An arginine, long and positively charged, projects from a helix otherwise rich in small alanines on the damage-inducible protein DinB. This surface is the target of the nanobody (VHH) variants compared here. All structures and effects on binding are computed, and none has been measured.

Target sequence: MSELLTPETLLAHWQGHRRLTRRVIEAFPDDQLFSFSIGGMRPFGRLGWEMAGTVANTLHALEHDDWTGKGVDAGERTNTKAALLDVWDAGTARLNAEFPSYSAQYLATEQDMAWGRGSPMRFLLYQIDNEVHHRGQGYVYLRALGIEPPPFYVR

Starting nanobody: QVQLQESGGGLVQPGGSLRLSCAASGFLSDYDTMSWVRQAPGEGREWVSVIDLSTGMTYYVDSVKGRFTIARDNVKNTLYLLMDSLKSDDTAVYYCAKTSFDFFGTLEQYWGQGTQVTVSS

Here is the predicted structure of the unmutated complex.
């Protein structure tokens, strides 16, 4: 049986979404990225930090084979577009450097995780789904600001 | 096609410095990602530093920030890791690694043979 989702395909899929999310971050005015929101929700810049932190947390879990949900302390952050994009781009480089070292067998192996029984692959799919969800909020925010978002199908 | 060879390891006292070199026998594309990875006996691999050759973006693991510098020399086709203020916890075999994608999107990763760094009094 052919694999439906390989590590190479999963990495390419994730990086494609991350490129589009990066363009959404860039599209916000600098002074509104961390201040504008609708309905008491988080500004897109705060969602951006969450998504950037996901890369660090995922790599930590992979490196240590530790799916207990501990995460990585993000440390101090400056809420600017430049700082967010710097961390975003470091995450891009880290994924390219580290993710290929993990086998399809490992990523597919069911194990007990903080979120229930699952596999690293299923966890990664959830993280990508979460990024897509947050990016959808970014599109609504941009339209409310009178800004046309990037085409959603171009990654 | 690419062969990576590390050198520059050795025995050094705490607080000392070393420069690791990674000579690449093949061409390093601007779209490659290069890494220094270390592994102590009985430990997992740790990506110490990463450089994206297309952007120049660098990453350092927290334990080495401010002490280690990744650099490249395009003329000599060589990647360096400049290691200052060495600590006993830095003792490990250090590997050079390269990640590249071909035109068909096939991911390939190449590793060197490693060079031992030992920090002891």
């Amino acid at each position: 049986m052919s694999e439906l989702l390989t590590p190479e395909t999963l990495l390419a899929h994730w990086q494609g979404h991350r490129r589009l999310t990066r363009r959404v971050i860039e599209a916000f005015p600098d002074d509104q990225l961390f201040s504008f929101s609708i309905g008491g929700m988080r500004p897109f810049g705060r969602l951006g930090w969450e998504m950037a932190g996901t890369v660090a947390n995922t790599l930590h879990a992979l490196e240590h084979d530790d799916w207990t949900g501990k995460g990585v302390d993000a440390g101090e952050r400056t809420n600017t577009k430049a700082a967010l994009l710097d961390v975003w781009d470091a995450g891009t480089a880290r994924l390219n450097a580290e993710f290929p070292s993990y086998s399809a067998q490992y990523l597919a192996t069911e194990q007990d995780m903080a979120w229930g029984r699952g596999s690293p692959m299923r966890f990664l799919l959830y993280q990508i789904d979460n990024e897509v969800h947050h990016r959808g909020q970014g599109y609504v925010y941009l339209r409310a600001l009178g800004i046309e978002p990037p085409p959603f199908y171009v990654r | 096609q690419v062969q990576l060879q590390e050198s520059g390891g050795g025995l050094v006292q705490p607080g000392g410095s070393l420069r690791l070199s990674c000579a690449a026998s093949g061409f390093l594309s601007d779209y490659d990602t290069m890494s220094w990875v270390r592994q102590a006996p009985g430990e997992g691999r740790e990506w110490v530093s990463v450089i994206d050759l297309s952007t120049g973006m660098t990453y350092y693991v927290d334990s080495v920030k401010g002490r280690f510098t990744i650099a490249r020399d395009n003329v000599k086709n060589t990647l360096y890791l400049l290691m200052d203020s060495l600590k006993s916890d830095d003792t490990a075999v250090y590997y050079c690694a390269k990640t590249s994608f071909d035109f068909f999107g096939t991911l390939e990763q190449y590793w060197g043979q490693g060079t031992q760094v030992t920090v002891s009094s």

Numbering runs sequentially along each chain and follows no antibody convention. The arginine is target Arg94, and binder Tyr59 in CDR2 lies against it and forms a hydrogen bond with it. Binder Thr33, Trp47 and Val50 gather around target Ala97, whose backbone accepts hydrogen bonds from Trp47 and from Gln109 in CDR3. The starting design serves as the first lead.

## Variant 1: M57A and L107S

Pairing M57A in CDR2 with L107S in CDR3 gives a design superior to the start by the score. Binder Met57 reached target Asp89 and Ala90, whereas alanine meets only Asp89. Ser107 retains the leucine's contact with target Pro100.

Elsewhere in CDR3, Phe101 gains target Leu11 and Asn96, Gln109 gains Pro100, and Thr99 gives up its hydrogen bond and packing with Asn96. Smaller side chains may let the loops settle differently, though neither mutation can be credited alone. Both are carried forward.

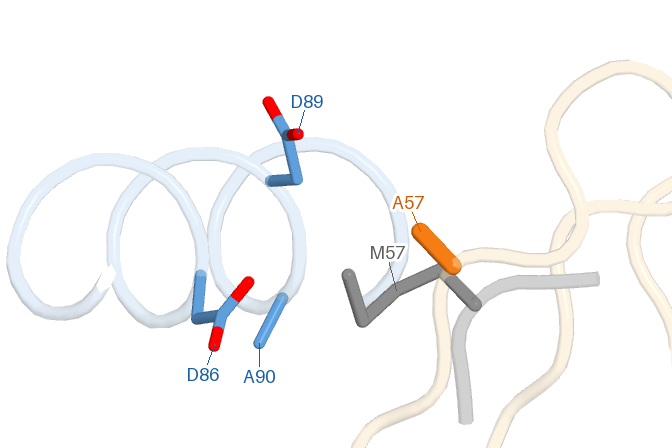
M57A beside target Asp86, Asp89 and Ala90, with the old side chain in gray, the new one in orange and target residues in blue. The close-ups each come from a single predicted structure, whose polar contacts are dashed; some don't hold up in repeat predictions, and the text doesn't count them.

## Variant 2: Y59D and G105K

With Y59D and G105K, the design is far inferior to the current lead. Binder Tyr59 held target Arg94, while Gly105 in CDR3 just brushed target Glu8. The variant cannot be placed reliably, so its contacts are unknown. Aspartate complements arginine in charge but lacks a ring to lie against it, a possible cost that cannot be separated from the lysine's effect.

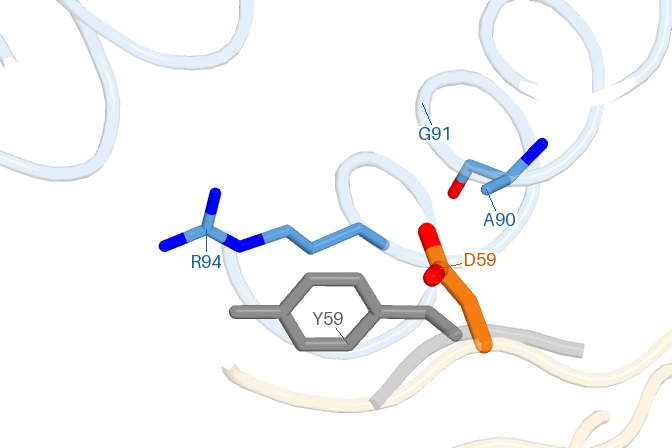
Y59D, overlaid on the lead's pose, near target Ala90, Gly91 and Arg94.

## Variant 3: Y59W and T99N

The combination of Y59W and T99N is far inferior by the score. Tryptophan remains aromatic but is bulkier than the tyrosine that bonded to target Arg94. Binder Thr99 made only glancing contact with target Asn96, Ala97 and Pro100. No dependable pose emerges, and either mutation could be responsible.

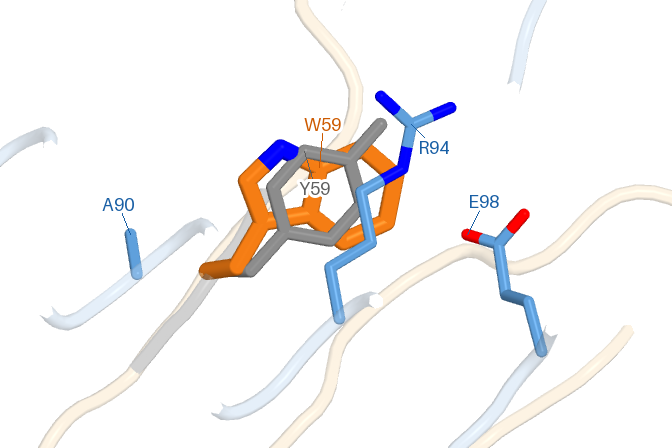
Y59W with target Ala90, Arg94 and Glu98.

## Variant 4: D52S and T99N

D52S together with T99N scores as inferior to the current lead. Binder Asp52 in CDR2 rested against target Ala93, which a shorter serine may not reach. At binder position 99, asparagine replaces a compact branched side chain with a more polar amide. The new arrangement is uncertain, leaving both explanations open.

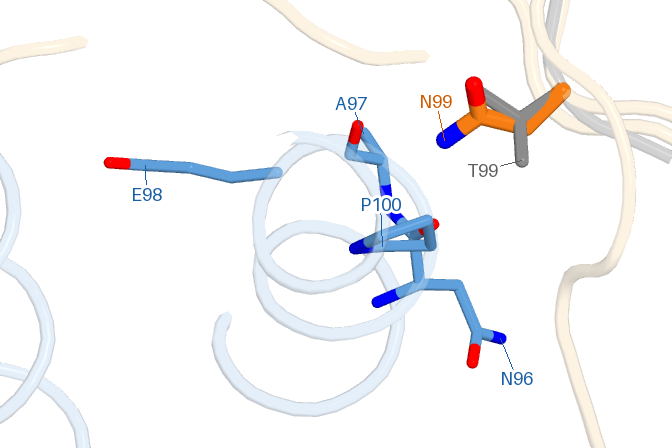
T99N, superimposed on the lead's pose, beside target Asn96, Ala97, Glu98 and Pro100.

## Variant 5: Y59F and T99N

When Y59F accompanies T99N, the result is far inferior. Phenylalanine keeps the ring but lacks the hydroxyl for a hydrogen bond to target Arg94, and the complex has no trustworthy geometry. Blaming the hydroxyl is tempting, but all three variants containing T99N fall behind, so the asparagine may share the responsibility.

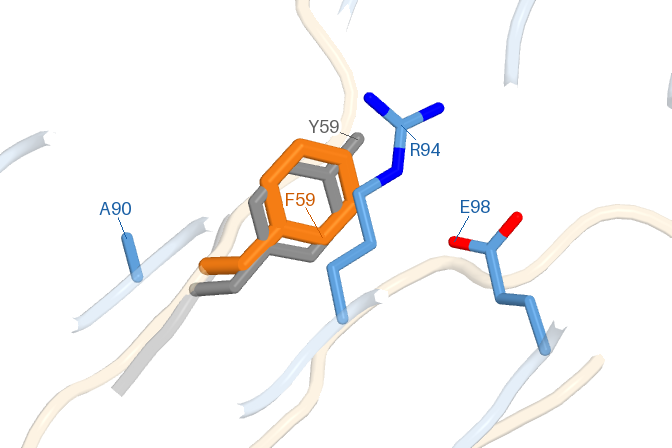
Y59F near target Ala90, Arg94 and Glu98.

## Variant 6: A57G

A57G alone makes the design far inferior by the score. Binder Ala57 sat against target Asp89, and with glycine the nanobody finds no well-defined position. Deleting the methyl group may remove useful packing, or glycine's extra backbone freedom may loosen CDR2.

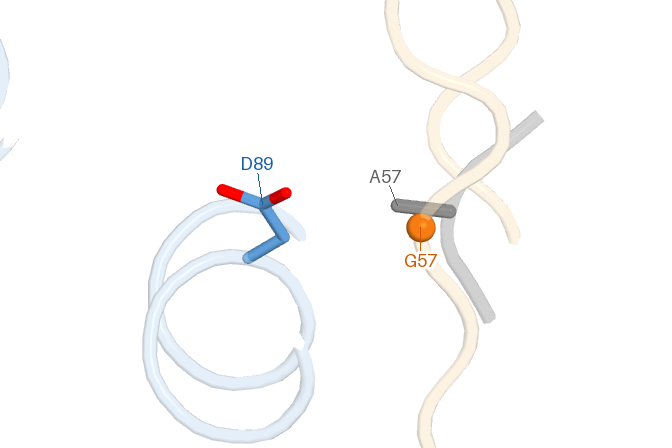
A57G next to target Asp89.

## Variant 7: T33S and A57W

The variant bearing T33S and A57W is far inferior to the current lead. Thr33 in CDR1 contacted target Ala97, and binder Ala57 contacted target Asp89. Their replacements cannot be located with confidence. Serine gives up a methyl group, while tryptophan may crowd a space that alanine suits, and either could disturb the fit.

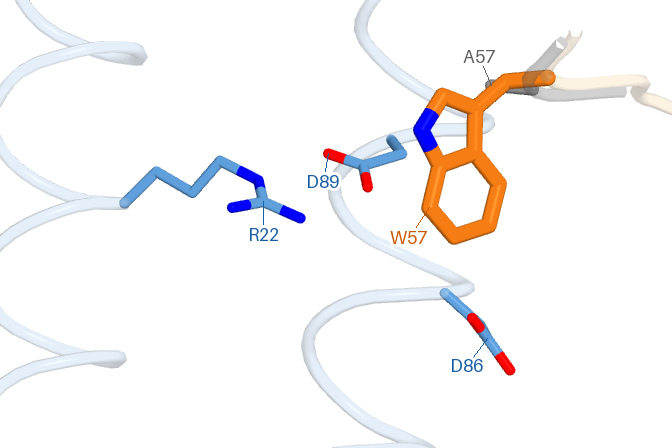
A57W with target Arg22, Asp86 and Asp89.

## Variant 8: T33Y and Q109D

By the score, T33Y with Q109D is far inferior. Both original binder residues met target Ala97, Thr33 through packing and Gln109 through a hydrogen bond to its backbone, and Gln109 also lay against target Pro100. Tyrosine may be too large here, and a charged aspartate side chain cannot donate that bond. Without a reliable pose, these remain inferences.

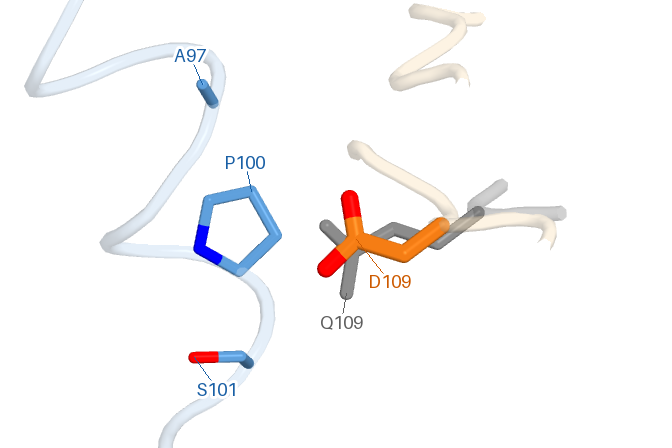
Q109D, placed on the lead's pose, near target Ala97, Pro100 and Ser101.

## Variant 9: F104E

The single CDR3 mutation F104E is far superior by the score. Neither phenylalanine nor glutamate holds a persistent contact with the target, so contacts do not explain the gain. One possibility is that a charged side chain suits an exposed loop position better than a hydrophobic ring. F104E joins M57A and L107S in the current lead.

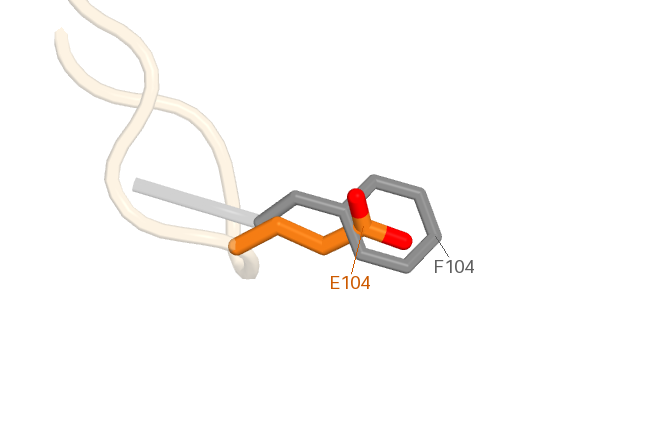
F104E, with no target residue near enough to be drawn.

## Variant 10: A57S

A57S leaves the design about level with the current lead. Serine rests against target Asp89 just as alanine does, and its hydroxyl brings no evident benefit. Taken with the glycine result, this suggests that a small side chain is sufficient but having none is costly. The lead keeps Ala57.

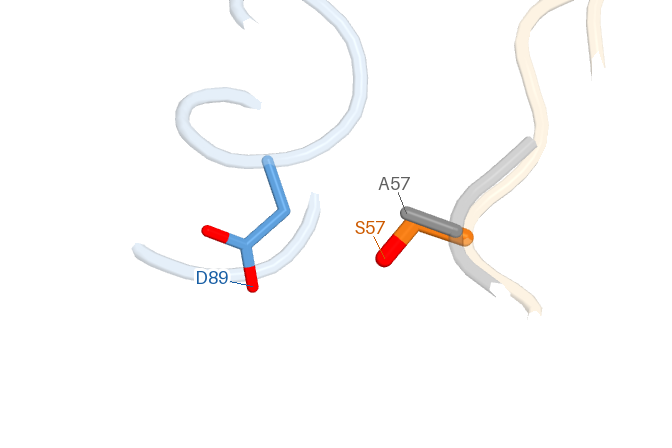
A57S beside target Asp89.

## Variant 11: F101V and F103E

Introducing F101V and F103E in CDR3 yields a superior design. Binder Val101 preserves the contacts with target Leu11 and Asn96 but no longer reaches Pro100. Binder Glu103 grazes target Ala12, whereas Phe103 had no lasting partner.

Binder Gln109 also gains a hydrogen bond to target Ser101, while Tyr59 loses its bond to target Arg94 but stays against it. That bond therefore appears dispensable in this setting. The two mutations are not separated, and both enter the current lead.

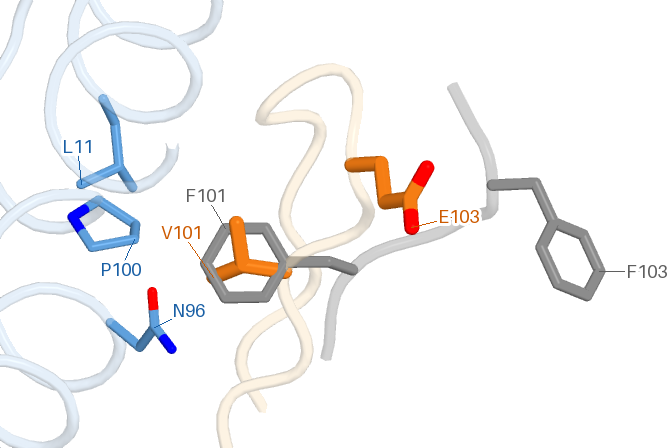
F101V and F103E with target Leu11, Asn96 and Pro100.

## Variant 12: Y59R

On its own, Y59R is far inferior to the current lead. The binder's tyrosine ring lay along target Arg94, and its replacement leaves no credible pose. Lost packing and repulsion between two arginines are both plausible causes. Unlike the paired mutations, this one isolates position 59 as sensitive.

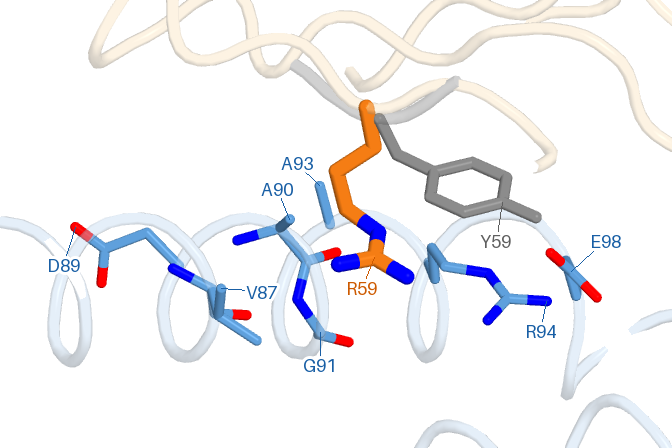
Y59R, overlaid on the lead's pose, among target residues including Ala90, Ala93, Arg94 and Glu98.

## Variant 13: G105A

G105A proves inferior by the score. Binder Gly105 only skimmed target Glu8 and Ala12, whereas alanine presses against Glu8 and Thr9. Binder Thr99 gains contact with target Asn96, but Gln109 loses its hydrogen bond to target Ser101. The added methyl may shift CDR3, so that closer packing in one place costs a bond in another.

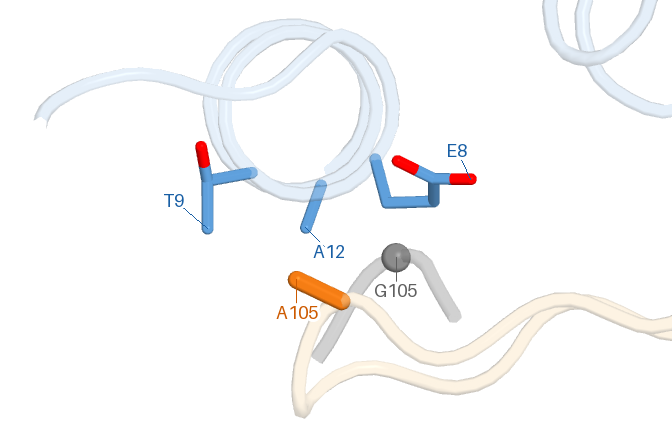
G105A near target Glu8, Thr9 and Ala12.

## Variant 14: E104R and G105E

Together, E104R and G105E are inferior to the current lead. Binder Glu104 lightly touched target Glu8, Thr9 and Ala12, but arginine keeps no stable contact. Binder Glu105 settles against target Thr9 and Ala12, and Thr99 again gains target Asn96. Losing the glycine may constrain the loop, consistent with G105A, although the charge reversal at position 104 could also contribute.

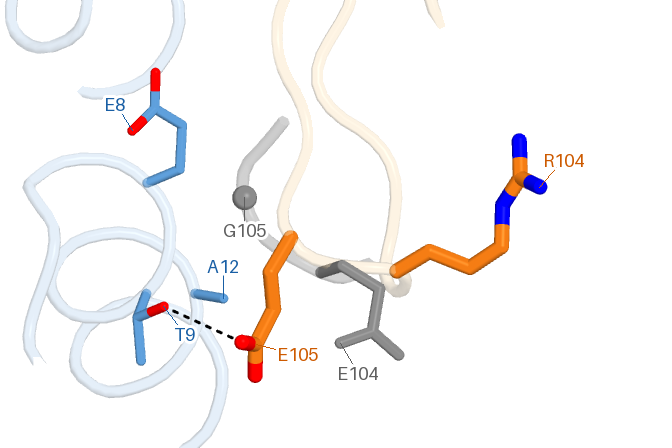
G105E and E104R with target Glu8, Thr9 and Ala12.

## Variant 15: Y59D and T99K

Y59D combined with T99K is far inferior by the score. In the lead, binder Tyr59 meets target Arg94 and binder Thr99 meets target Ala97. The variant's placement is unresolved. Removing the ring and putting a long, charged lysine beside a small nonpolar residue could each be unfavorable.

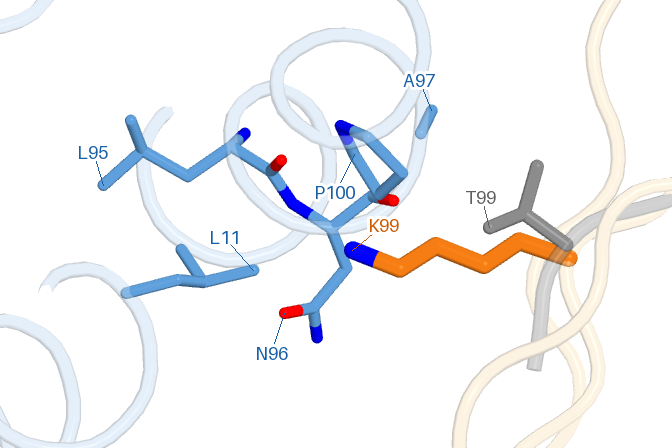
T99K, superimposed on the lead's pose, near target Leu11, Leu95, Asn96, Ala97 and Pro100.

## The resulting design

Variant 11 is the best of the series and is far superior to the start by the score. It carries M57A, F101V, F103E, F104E and L107S, and its interface is predicted with confidence.

Final nanobody: QVQLQESGGGLVQPGGSLRLSCAASGFLSDYDTMSWVRQAPGEGREWVSVIDLSTGATYYVDSVKGRFTIARDNVKNTLYLLMDSLKSDDTAVYYCAKTSVDEEGTSEQYWGQGTQVTVSS

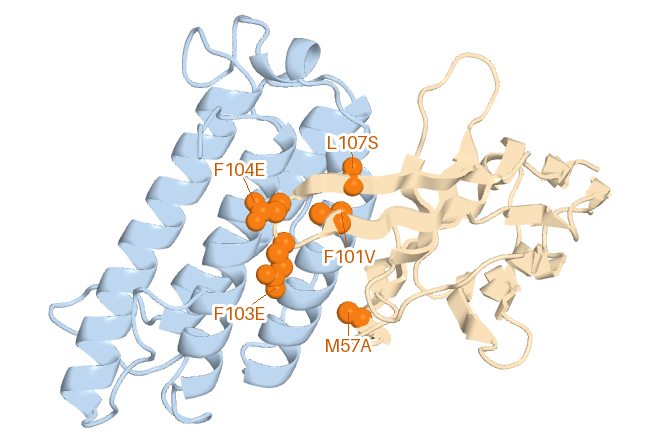
The whole final complex, with the target in pale blue, the binder in pale orange and side chains that differ from the start as orange spheres.

The predictions favor a binder that fits closely over the target helix bearing Ala93, Arg94 and Ala97. Binder Thr33, Val50 and Thr99 cover the alanines with compact branched side chains, and Tyr59 supplies a ring for the arginine. Binder Trp47 lies against target Glu63, Glu98 and Ser101, while the neutral, polar Gln109 bonds to the Ala97 backbone and to Ser101. Of these binder positions, only 59 is tested alone.

Around that core, the predictions favor alanine or serine at binder position 57 against target Asp89, and glycine at 105. Valine at 101 and serine at 107 suffice to meet target Leu11 and Pro100, respectively. Glutamate is preferred to phenylalanine at binder position 104, and possibly at 103.

For predicted binding, the clearest things to avoid in the binder are glycine at 57, arginine at 59 and added bulk at 105. Paired mutations also argue, less firmly, against tryptophan at 57, other substitutions of Tyr59, and replacing Thr33, Asp52, Thr99 or Gln109.